A nanobody against Leptospira FlgN, replacement by replacement

The target was the flagellar protein FlgN from Leptospira: MSILPSKHLNSMEDKLASLYQGKLSLLDELISLQKRQLEVLGFGDGEGAAKLESKNSDLVEKMRSLDRKIAQLEESAPQSLNIIRLSDEMFQKLEESRELNSKVGDKMEEILHEYRKELNQVQVKIQLKKFLTHRKQDWKTGTC

The starting nanobody was: EVQLVESGGGLVQAGGSLRLSCVASGIDVDLRDMAWYRQPPGNERDWVATIDDDVIAYADSVKGRFTVSRDNAKNTLYLQMNSLEPEDTATYYCWDFDNNIWGQGTLVTVSS

A model of the two together, with the target as the first chain:
């Protein structure tokens, strides 16, 4: 008798394993996108980063859908070596994604800091130009 | 009674393509969470792909080469397999999560 397909064995385990494997695949895709996001942020490509963030959000929503079913099955599914292995792998990928997300946040902060610095310099130059233009007009009229 | 029948397996050269079909009866394929699995000769079954509502996920070994789709008019789940490699040799099964029902499988042999 083959383990696959089997009506006596592992139906709830098989369902849970399939959902874990699906989530692992989505996590790998998210990690790949987060690495690309760090790369485009390194080049200052804000539009590219926004497109990647939208794709990240889509993946998170897909994983949230799987998580609801996973949570329901975990209450009653047996703990097997296969389920423990998949859970450990999922935990490792979640930790990696969390670390990458932190790095993305740090890079965004760095880029925003440089934009604020440039904007302040531009605003200072605009105010100085307005001041010099006003002073030039007063001087040109010669009333002093 | 719910039944799943896989077909489309056969012998194909490496680099070739096959489309597997999983014809369902007793359920609407469109409304089901389903998966493709495969069992290589002498090995345990491997997950290939999951389709859960609008979510489709693939095993890394097949991503970019395999595509899951549904044809609601024919009540059929498909697995399009491109760029086949000898490592893809296996019996392929479709699976209905909600009813815990497997098909009988269809054999795919990829020769070098």
């Amino acid at each position: 008798m083959s383990i696959l397909p089997s009506k006596h064995l592992n139906s709830m385990e098989d369902k849970l394993a399939s959902l874990y494997q699906g989530k692992l695949s989505l996590l790998d895709e998210l990690i790949s996108l987060q690495k690309r996001q760090l790369e485009v942020l390194g080049f200052g490509d804000g539009e590219g980063a926004a497109k990647l963030e939208s794709k990240n959000s889509d993946l998170v929503e897909k994983m949230r859908s799987l998580d609801r079913k996973i949570a329901q099955l975990e209450e009653s599914a047996p703990q097997s070596l296969n389920i423990i292995r998949l859970s450990d792998e999922m935990f490792q990928k979640l930790e990696e994604s969390r670390e990458l997300n932190s790095k993305v946040g740090d890079k965004m902060e760095e880029i925003l800091h440089e934009y604020r610095k440039e904007l302040n310099q531009v605003q200072v130059k605009i105010q100085l130009k307005k001041f010099l233009t006003h002073r030039k007009q007063d001087w040109k009229t010669g009333t002093c | 009674e719910v039944q799943l029948v896989e077909s489309g397996g056969g012998l194909v050269q490496a680099g070739g393509s096959l489309r597997l079909s999983c014809v369902a009866s007793g359920i609407d394929v469109d409304l089901r969470d389903m998966a493709w699995y495969r069992q290589p000769p002498g090995n345990e079954r491997d997950w290939v792909a999951t389709i859960d509502d609008d979510v489709i996920a693939y095993a890394d070994s097949v991503k970019g080469r395999f595509t899951v789709s549904r044809d609601n008019a024919k009540n059929t789940l498909y697995l399009q397999m491109n760029s086949l490699e000898p490592e893809d040799t296996a019996t392929y099964y479709c699976w209905d999560f909600d009813n815990n029902i497997w098909g009988q499988g269809t054999l795919v042999t990829v020769s070098s």

The site lay on two helical stretches of the target. One ran from S11 to E29, with the charged D14 and K15 near one end, D28 and E29 at the other, and S18, L19, Q21, G22, S25 and L26 between them. The second contributed K62, S65, L66 and K69. The surface thus offered leucines and an exposed glycine amid serines and charges.

All structures and binding outcomes described here were computed, not measured. Residues are numbered sequentially along each chain, without an antibody numbering scheme. Each candidate was built on, and compared with, the best design so far, called the template. The starting nanobody had no reliably modelled position on the target.

The first candidate, Y58->E in CDR2, ranked worse than the starting template. It traded an aromatic ring for a negative charge, but neither version docked convincingly, so there were no contacts to explain the difference.

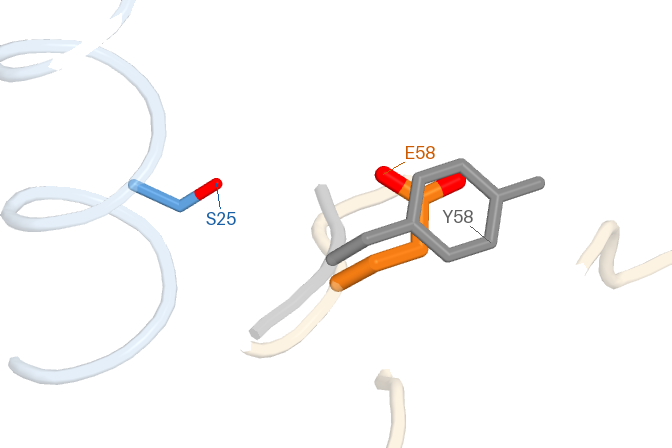
Binder replacement Y58->E near target S25, with the old side chain in gray, the new one in orange and target residues in blue. Here and below, any dashes link polar atoms that lie close in one sampled model; some don't hold up in repeat predictions, and the text doesn't count them.

F97->M, in CDR3, gave a poorer predicted binder. The flexible methionine left the placement of the nanobody as uncertain as it had been with phenylalanine.

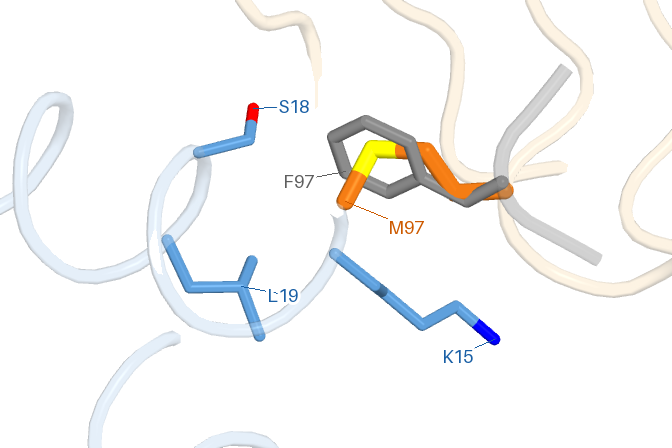
Binder replacement F97->M with target K15, S18 and L19.

F97->Y, at the same position, scored below the template. Keeping the ring and adding a hydroxyl produced no dependable binding mode either.

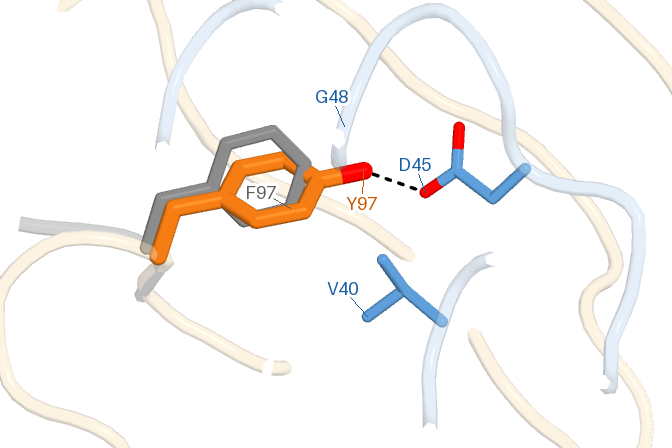
Binder replacement F97->Y with target V40, D45 and G48, the old binder superimposed on the new pose.

With D98->N, also in CDR3, computed binding went up, and this candidate became the template. The nanobody now had a defined pose, with CDR2 lying across the target's leucines and CDR3 near target K15. N98 itself only grazed that lysine. Removing a negative charge beside a positive one is not an obvious gain, and so faint a contact did not account for the result.

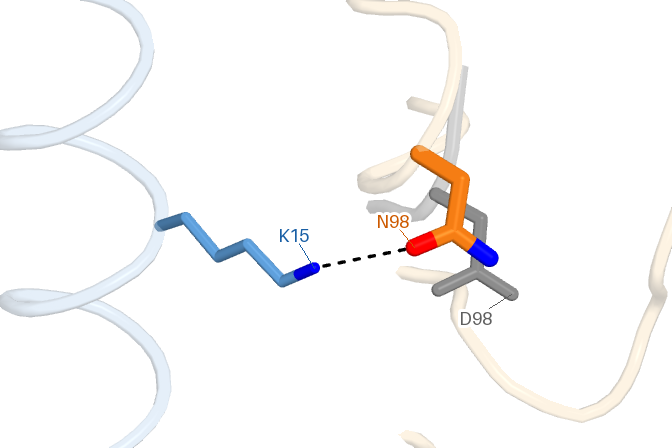
Binder replacement D98->N with target K15.

The combination A35->G + D52->L + V55->K + N100->Q ranked far worse, and the pose became unreliable. In the template, binder D52 had formed a salt bridge with target K69 while resting against L19 and L66, and binder V55 had lain on target K62 and L66. Binder A35 had brushed target S18, and binder N100 had touched target S11. Removing an acid and adding a lysine beside the target's lysines could have been repulsive, although no single replacement could be blamed.

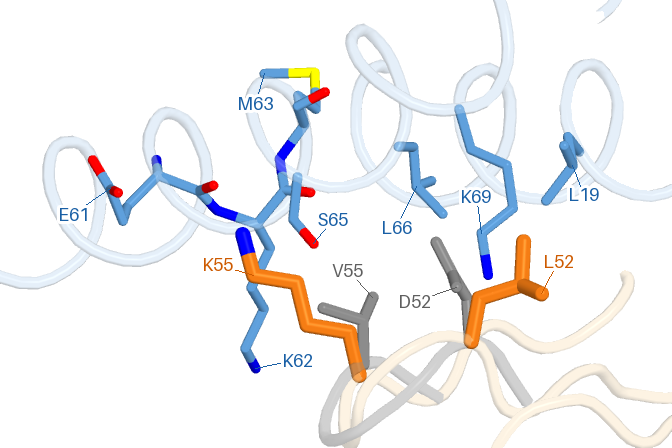
Binder replacements D52->L and V55->K superimposed on the earlier pose, with target L19, K62, L66, K69 and their neighbours.

D30->S + D52->V + A57->S + N100->D was expected to be a weaker binder. The nanobody stayed docked but shifted. Its V52 kept the packing against target L19, L66 and K69 without the salt bridge, and its S57 touched target G22 but no longer L26. Binder D100 hydrogen bonded to target S11, while position 30 stayed off the interface. Elsewhere, binder T50 lost its hydrogen bond to the backbone of target S18, and binder F97 lost contact with that serine. These losses may have outweighed the new bond.

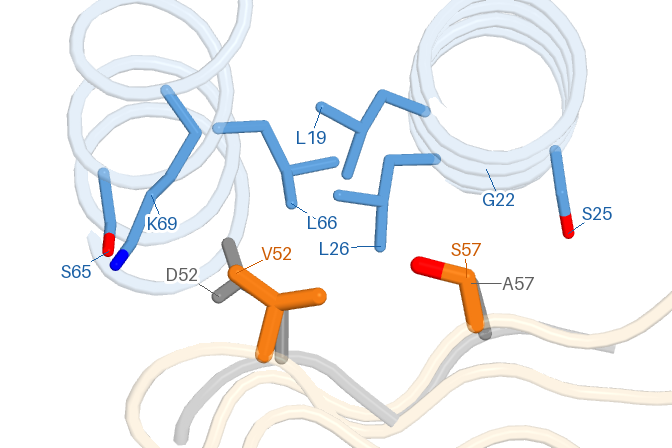
Binder replacements D52->V and A57->S with target L19, G22, L26, L66, K69 and nearby serines.

Computed binding fell steeply with T50->Y + V55->Y + Y58->D + N100->Y, and no trustworthy pose remained. In the template, binder T50 had hydrogen bonded to target S18, and the backbone of binder Y58 to target S25. Tyrosines at 50, 55 and 100 added considerable bulk where small side chains had met the target, so crowding was a plausible cause, though the effects could not be separated.

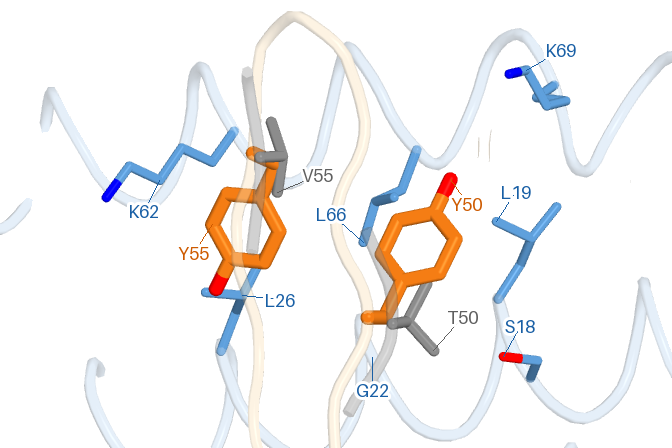
Binder replacements V55->Y and T50->Y superimposed on the earlier pose, with target residues including S18, G22, K62 and L66.

A57->S on its own gave a much poorer predicted binder, with no settled placement. The alanine's methyl group had sat against target G22 and L26, where a hydroxyl would need a polar partner to repay the loss of water. Yet serine had been compatible with docking in the earlier combination, which suggested that its cost depended on the surrounding residues.

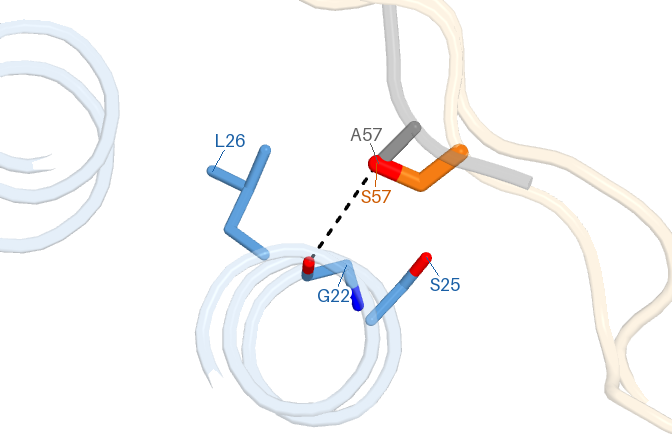
Binder replacement A57->S with target G22, S25 and L26.

D52->Q + V55->N + W95->Y + F97->Q scored far below the template and could not be placed reliably. Binder W95 had covered target D14 and K15, and binder F97 had lain against target K15, S18 and L19. This candidate reduced the nonpolar surface in both CDR2 and CDR3 and removed the salt bridge from position 52, probably too much to give up at once.

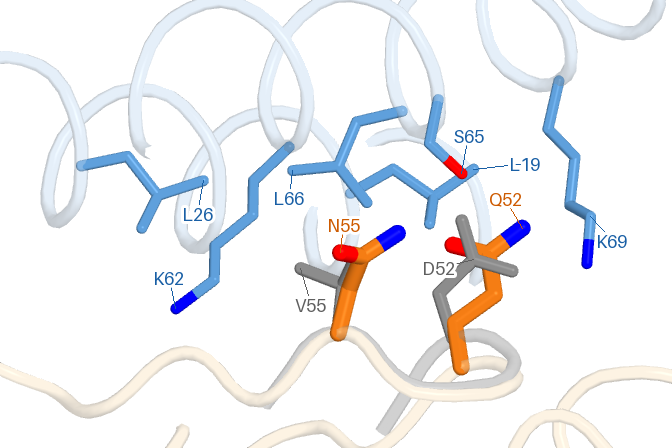
Binder replacements D52->Q and V55->N superimposed on the earlier pose, with target residues including L19, K62, L66 and K69.

T50->I ranked far worse, again leaving the pose uncertain. Isoleucine is branched like threonine but has no hydroxyl, so it could not keep the hydrogen bonds to target S18, including the one to its backbone. This template seemed to depend on that polar anchor.

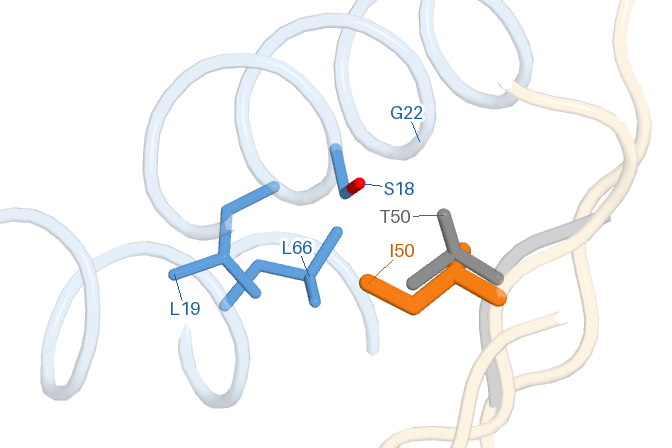
Binder replacement T50->I with target S18, L19, G22 and L66.

D28->T + D52->V + A57->S + F97->M was a better predicted binder and became the template. Binder V52 packed against target L66 and K69, and the neighbouring binder D53 took over the salt bridge to K69. Binder M97 lay along target K15 and L19, with a backbone hydrogen bond to K15. Binder S57 touched target G22, and T28 made no lasting contact. Hydrogen bonds from binder T50 and K63 to the backbone of target S18 and S25, respectively, were lost.

The handover at K69 may have let position 52 become nonpolar without leaving the lysine unpaired. However, the same replacements at 52 and 57 had appeared in a poorer candidate, and F97->M had ranked worse alone, so the credit belonged to the combination.

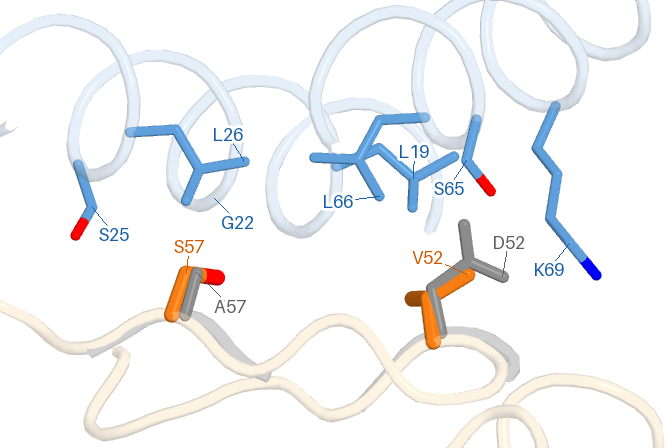
Binder replacements D52->V and A57->S with target L19, G22, S25, L26, S65, L66 and K69.

T50->I, made on this new template, was expected to be a stronger binder and was carried forward. The threonine had retained a hydrogen bond to target S18, whereas the isoleucine packed against target S18, L19, G22 and L66. Binder Y37 now supplied a hydrogen bond to S18, and binder S57 bonded to the backbone of target G22 and reached L26. The same replacement had thus gone both ways. A likely reading was that threonine had become dispensable once its bond to the target backbone was gone, and that nearby V52 suited a nonpolar neighbour better than aspartate had.

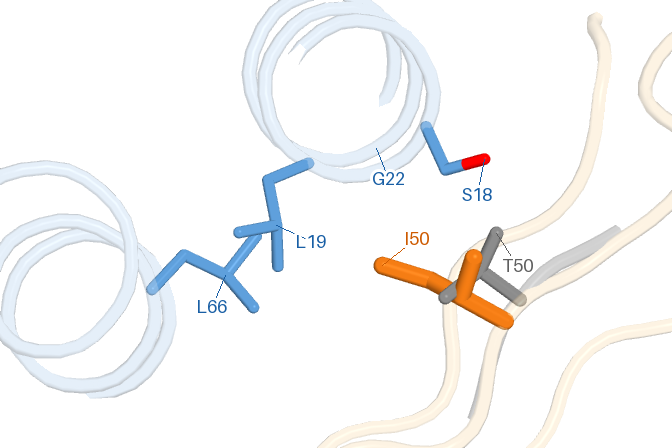
Binder replacement T50->I among target S18, L19, G22 and L66.

L31->D + Y58->E scored above the template and replaced it. Position 31 made no persistent target contact before or after. Position 58 kept its hydrogen bond to target S25 through the binder backbone, which requires no particular side chain. The new contacts came from framework residue D60, which hydrogen bonded to target S25 and lay against target D28 despite their like charges. Any benefit was probably indirect, and it could not be assigned to either replacement.

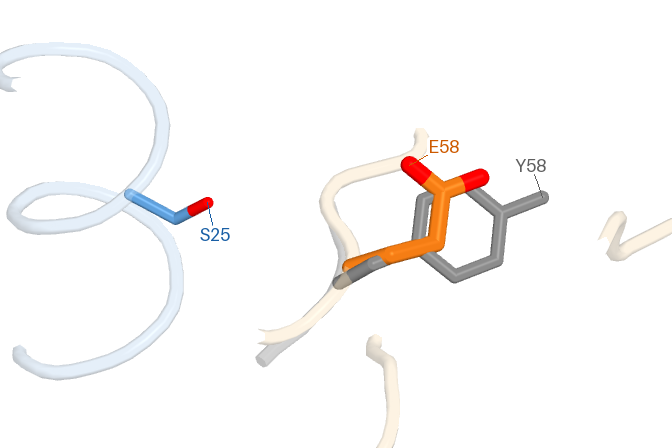
Binder replacement Y58->E beside target S25.

With D33->N in CDR1, computed binding went down sharply and the docking lost its definition. Binder D33 had formed a salt bridge with target K69. Asparagine is nearly the same size and shape but neutral, so this was good evidence that the charge itself mattered, even with binder D53 still available.

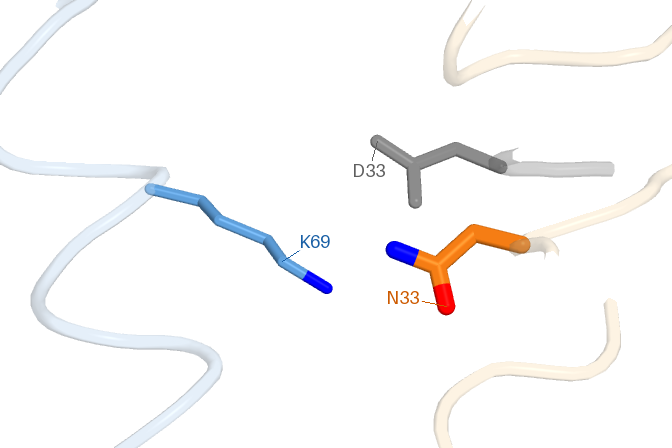
Binder replacement D33->N with target K69.

S57->G ranked worse, although the nanobody remained docked. The serine had hydrogen bonded to the backbone of target G22 and packed on G22 and L26, while glycine only skimmed target G22 and S25. Binder W47 replaced Y37 as the hydrogen-bond partner of target S18 but lost its packing on S25, and the salt bridge from binder R45 to target D14 disappeared. New packing of binder D33 on target K69 evidently did not compensate. A small side chain at 57 seemed to help seat the nanobody on the helix.

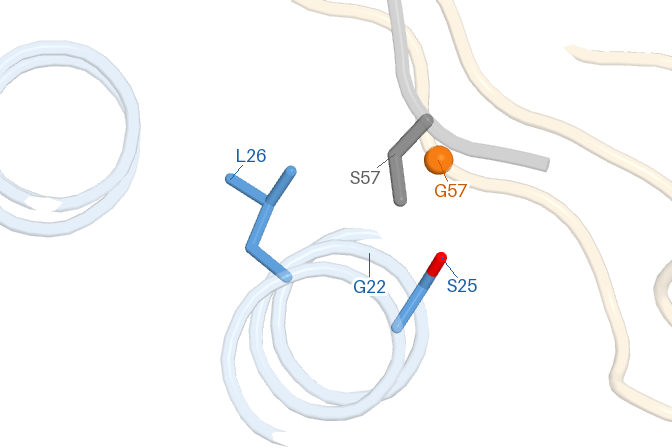
Binder replacement S57->G with target G22, S25 and L26.

The best design overall carried D28->T + L31->D + T50->I + D52->V + A57->S + Y58->E + F97->M + D98->N. It ranked far better than the start and had a confidently predicted interface.

Its sequence was: EVQLVESGGGLVQAGGSLRLSCVASGITVDDRDMAWYRQPPGNERDWVAIIVDDVISEADSVKGRFTVSRDNAKNTLYLQMNSLEPEDTATYYCWDMNNNIWGQGTLVTVSS

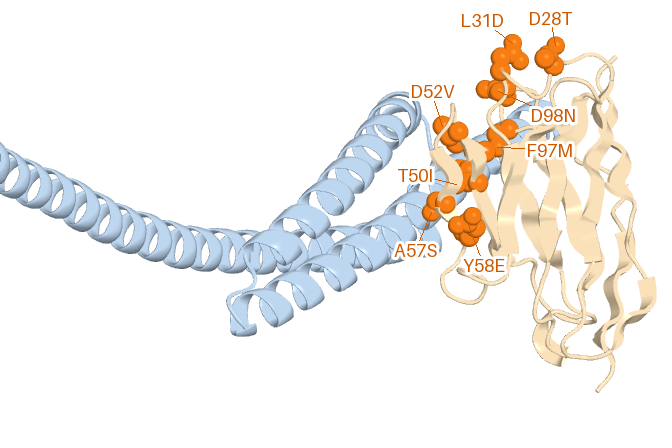
The whole final complex, with the target in pale blue, the binder in pale orange and side chains that differ from the start as orange spheres.

Taken together, the predictions favored a compact nonpolar centre, with binder I50 over target S18 and G22, and binder V52 and V55 against target L66 and its neighbours. At 57 they favored a small side chain, with serine suiting the final setting, where its hydroxyl reached the backbone of target G22. In CDR3, W95 and M97 provided broad and flexible packing around target K15.

Around that centre, the models favored complementary charges: binder D33 and D53 for target K69, binder R45 for target D14, and binder K63 for target E29. The framework also contributed W47 lying along the helix, Y37 bonding to target S18 and D60 bonding to target S25. Apart from the charge at 33, these roles were mostly inferred from contacts and not tested singly.

The predictions argued against neutralising D33 or reducing position 57 to glycine and, less certainly, against tyrosine at 50 and tyrosine, lysine or asparagine at 55. They favored exchanging a polar contact for nonpolar packing, as at 50 and 52, when another binder residue could take over the target's hydrogen bond or salt bridge.